Point mutants of a minibinder against an actinomycete recombinase

The target was a resolvase/invertase-type recombinase catalytic domain-containing protein from Actinomycetes.

Target sequence: MHQPRPPSRTAVVYLCTTVHTAPQPLVAACRAYADVRGWRVVDVQHDDTGQSDPTNPRERPALARAIETLRTTDASVLVTVSPEMISPLATELGQVTNRVVDAGGFIHTMGWASAQLLNRRSA

Starting binder sequence: SEKERLIKELEQLKKDFQDLLDEVDEELRTKGKILPKEAVEQSHIDKEQIKRVIKKIEEKLEAMQ

The two are predicted to dock like this:
Amino acid sequence: MHQPRPPSRTAVVYLCTTVHTAPQPLVAACRAYADVRGWRVVDVQHDDTGQSDPTNPRERPALARAIETLRTTDASVLVTVSPEMISPLATELGQVTNRVVDAGGFIHTMGWASAQLLNRRSA
Amino acid sequence: SEKERLIKELEQLKKDFQDLLDEVDEELRTKGKILPKEAVEQSHIDKEQIKRVIKKIEEKLEAMQ
Repeated sequence: MHQPRPPSRTAVVYLCTTVHTAPQPLVAACRAYADVRGWRVVDVQHDDTGQSDPTNPRERPALARAIETLRTTDASVLVTVSPEMISPLATELGQVTNRVVDAGGFIHTMGWASAQLLNRRSA
Repeated sequence: SEKERLIKELEQLKKDFQDLLDEVDEELRTKGKILPKEAVEQSHIDKEQIKRVIKKIEEKLEAMQ
């Protein structure tokens, strides 16, 4: 007996790039990745601030919005490409992970290898 | 009652995350020997976070008893 399965989870995509990198190919890769996993993407949030840098701190309102979506909806997965999109600093990465877990979700990093593969197929 | 409704919602949320944890475990069981080492490592990282979410839900349920 074969029966289609509904999406198993609801996801938020978070990306952090510089202003010099168009996010659309990475958004497309994250959506394709989530589709393979059976995760429905309900929100996509993007900061263009570059990696977190304590010598030049920048607000990251899209990260805050992504965490708020986890808190206020049934979304349970925050999908991003790499831990460095959250922060290259272990202390900050841990603090954001705690905020995500407190909001009822978890951070899943798809990895640059997967992102590159999915982008080549999209192109 | 409102308390009973909240408990039922928390128990359902806990079950949803337990099901997710079981799905990750099942994938590791059936495909773990053929998955790249990095994918197995990522699955364990996911499991650690999911377990923390479940623990927080359990703490909320205990506080309501």

All structures and effects on binding described here were computed, and none was measured in an experiment.

The starting design was the first reference. V53M lengthened a valine in binder helix 2 that rested against target V101. The mutant was a poorer predicted binder. It could not be placed reliably on the target, perhaps because methionine needed more room than the site offered.

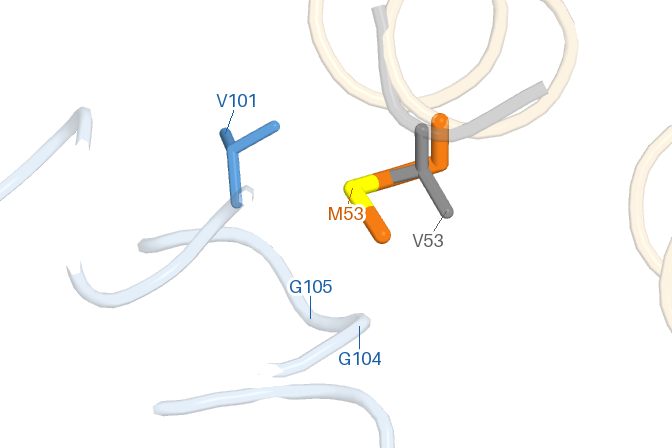
V53M laid onto the reference pose, with the old side chain in gray, the new one in orange and target V101, G104 and G105 in blue. Throughout, dashed lines are the polar contacts of just the one model drawn; the text counts only contacts that most of the models share.

V53L exchanged the same valine, beside target V101, for leucine. This replacement was also expected to hurt. No dependable complex emerged, which suggested that being hydrophobic was not enough and that valine's compact shape mattered.

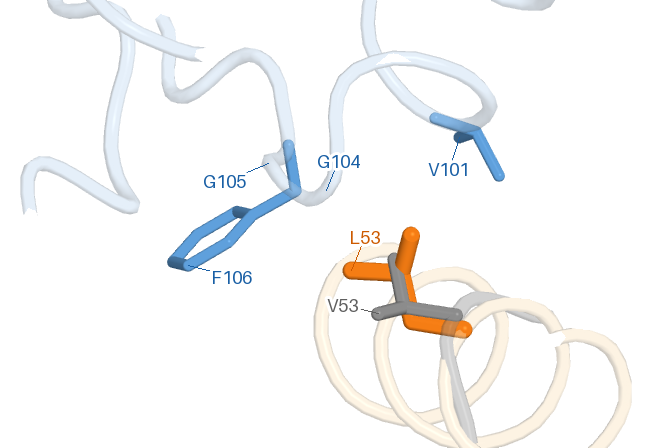
V53L on the reference pose, with target V101, G104, G105 and F106.

R52H replaced a helix 2 arginine that hydrogen-bonded to target N98 and lay against V101. Predicted binding was poorer, and the binder's position became uncertain. Histidine may have been too short to offer both a polar tip to N98 and a nonpolar stem to V101.

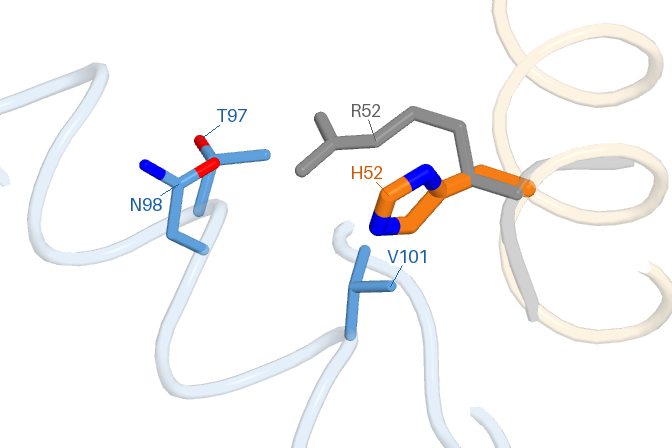
R52H on the reference pose, with target T97, N98 and V101.

R52V put a small nonpolar residue in place of that arginine, next to target N98 and V101. The result was a poorer predicted binder with no clear binding mode. A valine side chain cannot hydrogen-bond, so losing the link to N98 was a plausible cause.

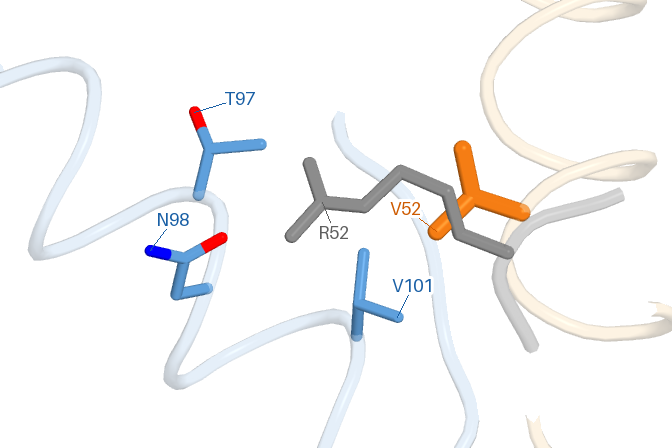
R52V with target T97, N98 and V101.

Q42M changed a helix 2 glutamine that touched target H108 and hydrogen-bonded to T109. The change was expected to hurt, and it left the complex poorly defined. Methionine has a similar length but no amide, hinting that this site needed a polar group.

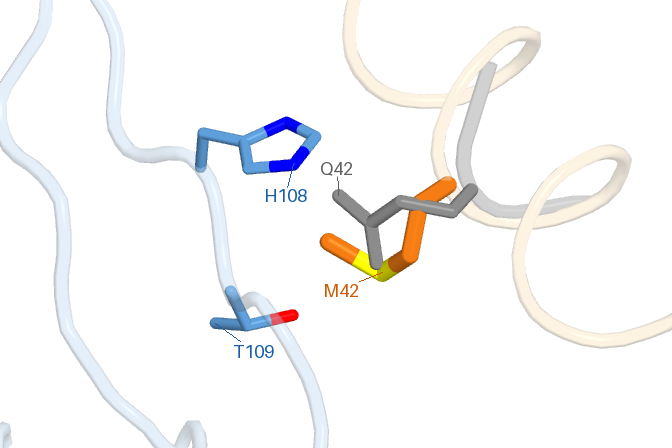
Q42M on the reference pose, with target H108 and T109.

V53F introduced an aromatic ring where the binder's valine met target V101. This mutant was a poorer predicted binder and had no trustworthy placement. As with methionine and leucine, crowding was the likely explanation.

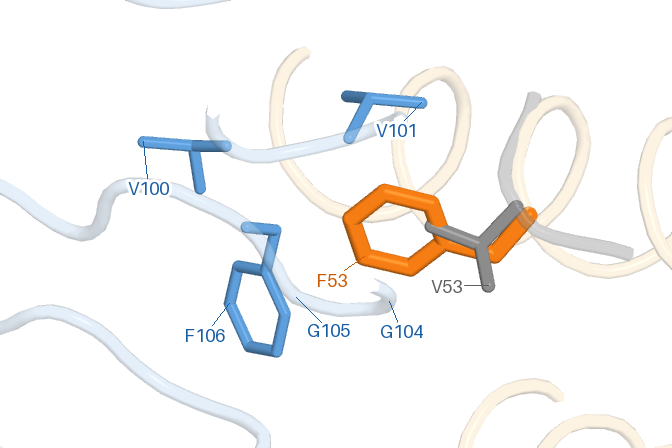
V53F on the reference pose, with target V100, V101 and G104 to F106.

E23L removed the charge from a glutamate in binder helix 1 that only grazed target S8. It gave a poorer predicted binder whose orientation was unresolved. So faint a contact did not explain the loss.

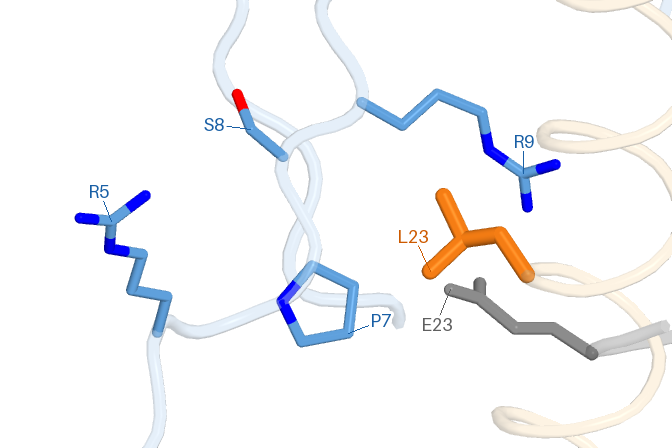
E23L with target R5, P7, S8 and R9.

Q49Y replaced a helix 2 glutamine that sat against target T97, F106 and I107 and hydrogen-bonded to the I107 backbone. Tyrosine was expected to hurt. No convincing arrangement was found, probably because a bulky ring could not reproduce the amide's fit against the target strand.

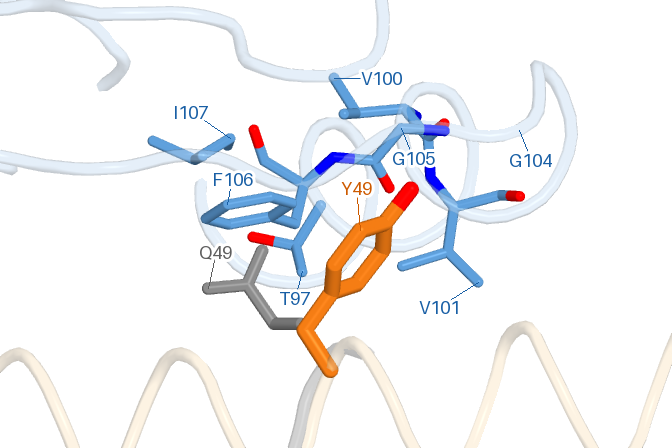
Q49Y on the reference pose, with target residues including T97, F106 and I107.

E27I placed isoleucine at a helix 1 position that had only marginal contact with target R37. The mutant came out as a poorer predicted binder, so the starting design remained the reference. Its placement was unreliable, and the contacts offered no clear reason.

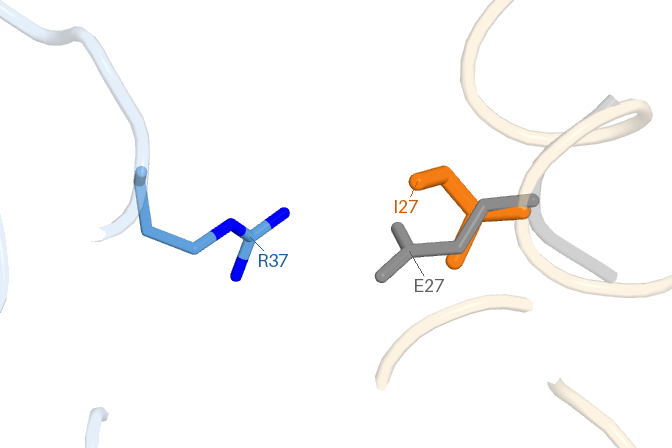
E27I on the reference pose, with target R37.

L20W enlarged a helix 1 leucine that lay against target R9 and F106. This was a much better predicted binder and became the reference. Tryptophan kept those contacts and also reached target W39, S76 and V77, while binder E23 gained a salt bridge to target R9. The broad indole ring probably filled space that leucine had left open, and may have helped position R9.

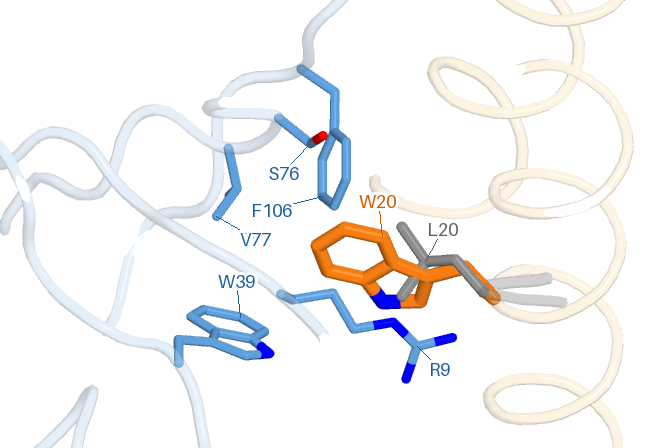
L20W with target R9, W39, S76, V77 and F106.

W20E substituted glutamate for the tryptophan that now touched target R9, W39, S76, V77 and F106. The replacement was expected to hurt greatly, and no well-defined complex remained. Even with R9 nearby, a carboxylate was presumably a poor substitute for a ring on this largely nonpolar patch.

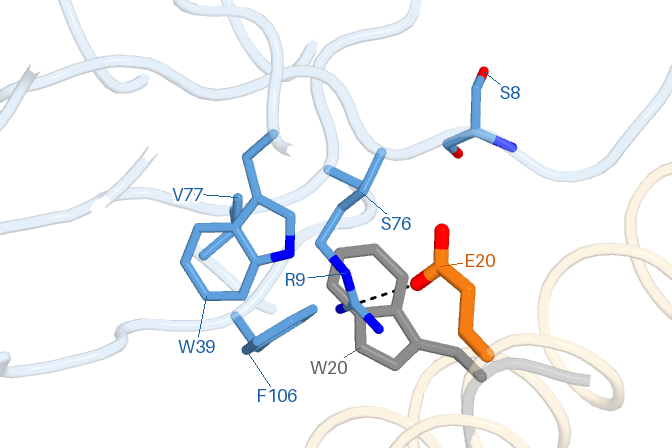
W20E with target S8, R9, W39, S76, V77 and F106.

Q42R changed the binder glutamine that, in this reference, touched target H108 and T109 and hydrogen-bonded to T109. It was expected to help and was carried forward with L20W. Arginine lay against T109 and hydrogen-bonded to its backbone, though the H108 contact went, as did that between binder W20 and target S76. A long, flexible hydrogen-bond donor may have suited the backbone there better.

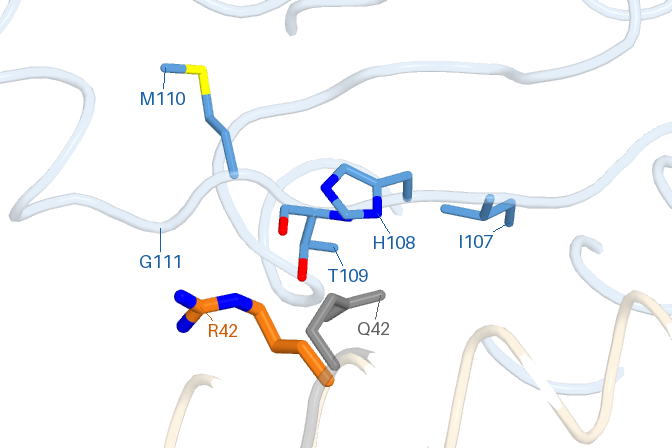
Q42R with target I107, H108, T109, M110 and G111.

V53H replaced the binder valine, which by now contacted target G104 and G105 as well as V101. The mutant was a much poorer predicted binder, without a reliable position. Packing against glycines means approaching the backbone closely, so a lack of space would account for all the larger residues tried here.

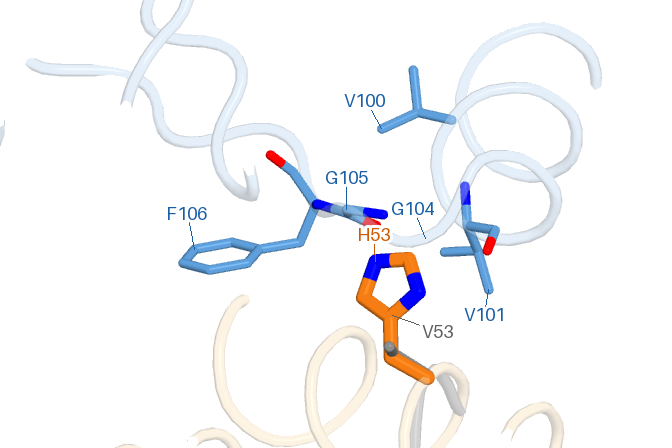
V53H on the reference pose, with target V100, V101 and G104 to F106.

E23S shortened the binder glutamate that formed a salt bridge with target R9. Predicted binding was far poorer, and the binding mode was uncertain. Serine, like leucine earlier, lacked a negative charge. Attraction to R9 might explain both results, although the starting design had shown no such bridge.

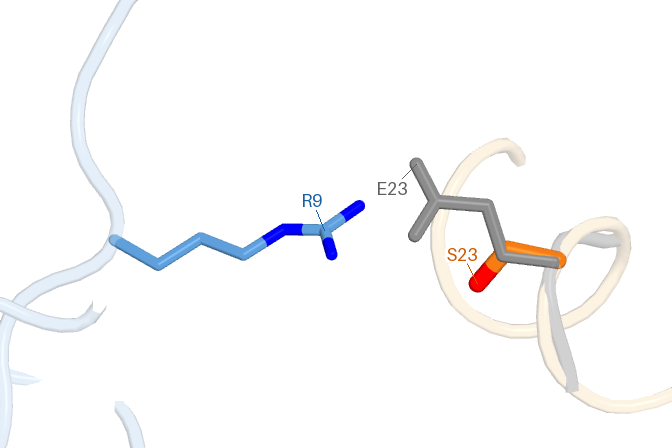
E23S on the reference pose, with target R9.

D46N neutralized a helix 2 aspartate that touched target F106 and H108 and hydrogen-bonded to H108. This was expected to hurt badly. The binder had no dependable placement despite the nearly unchanged side-chain size, which pointed to a need for the carboxylate's charge or its strength as a hydrogen-bond acceptor.

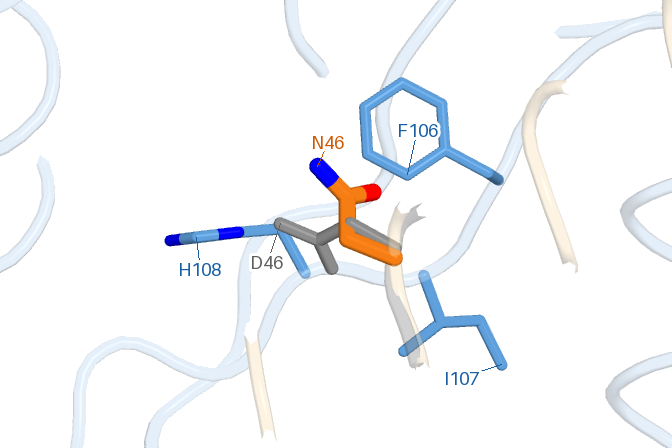
D46N on the reference pose, with target F106, I107 and H108.

Q49N took one methylene from the binder glutamine that lay against target T97, F106 and I107 and bonded to the I107 backbone. A much poorer predicted binder resulted, with an ill-defined interface. The shorter amide probably fell short of the strand. Together with the tyrosine mutant, this suggested that both reach and shape mattered.

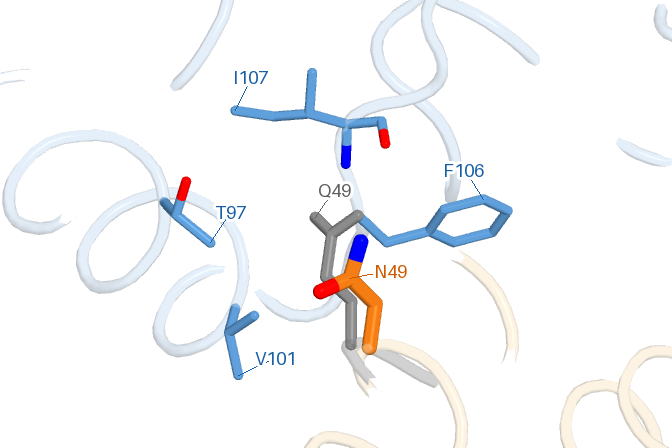
Q49N on the reference pose, with target T97, V101, F106 and I107.

W20L restored leucine in place of the tryptophan that contacted target R9, W39, V77 and F106. The reversion was a far poorer predicted binder, and tryptophan stayed. Leucine still touched R9 and F106 but missed W39 and V77, supporting the idea that the ring's wider coverage was its advantage.

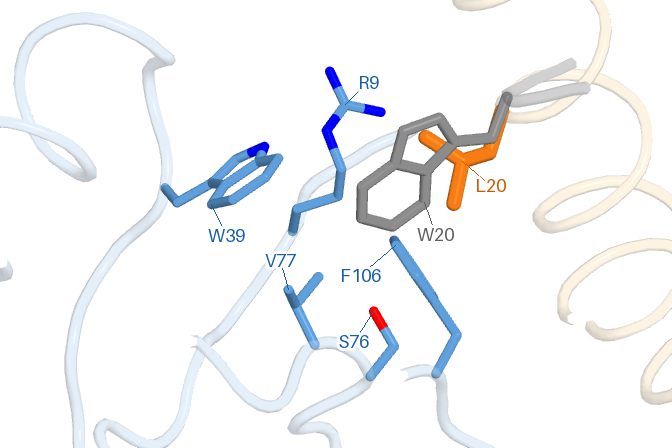
W20L with target R9, W39, S76, V77 and F106.

L13R put arginine at a helix 1 position where leucine had made no consistent contact with the target. The mutant was a better predicted binder and became the reference. Arginine hydrogen-bonded to the backbones of target D74, A75 and G104, and binder W20 regained its contact with target S76. The guanidinium group probably helped by bridging carbonyl oxygens on neighboring target loops.

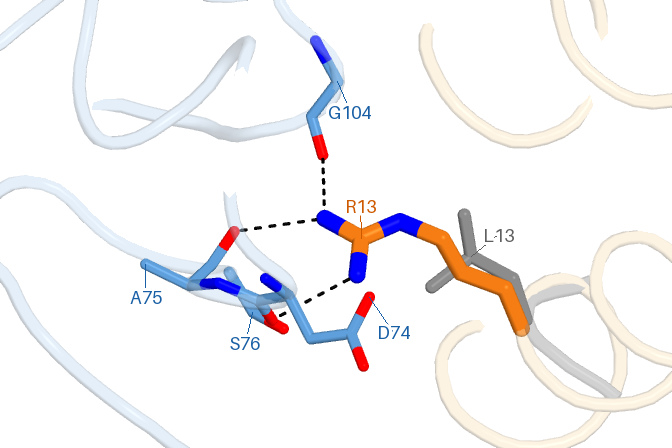
L13R with target D74, A75, S76 and G104.

The best design of the series carried L13R, L20W and Q42R. It was a far better predicted binder than the starting design, and its interface was modelled with confidence.

Final binder sequence: SEKERLIKELEQRKKDFQDWLDEVDEELRTKGKILPKEAVERSHIDKEQIKRVIKKIEEKLEAMQ

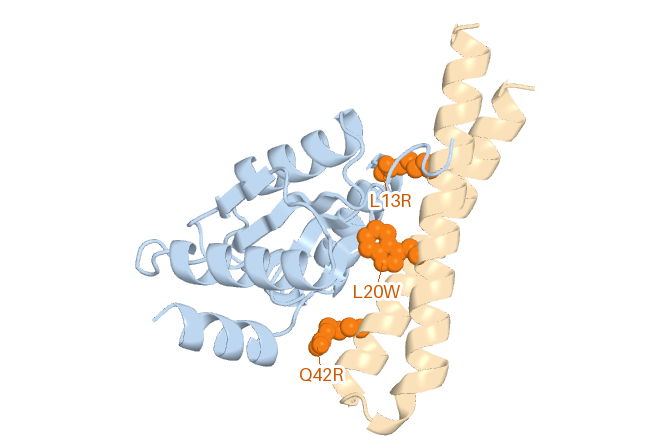
The whole final complex, with the target in pale blue, the binder in pale orange and the side chains that differ from the start as orange spheres.

Overall, the predictions favored nonpolar packing around target F106, flanked by well-placed polar contacts. On binder helix 1, the largest gain came from tryptophan at position 20, covering target R9, W39, S76, V77 and F106. The same helix did best with glutamate at 23, paired with target R9, and arginine at 13, reaching the target's loop backbones.

On binder helix 2, the predictions favored arginine at 42 for the backbone of target T109, aspartate at 46 for target H108, glutamine at 49 for the backbone of target I107, arginine at 52 for target N98 and V101, and a compact valine at 53 against target V101, G104 and G105. Binder F17 and I50 also touched target F106, and binder K56 formed a salt bridge with target D102, but these positions were not varied.

The binder changes that the predictions argued against were added bulk at 53, a smaller or acidic residue at 20, loss of the negative charge at 23 or 46, a shorter or aromatic residue at 49, a shorter one at 52, and the nonpolar replacements tried at 27 and 42.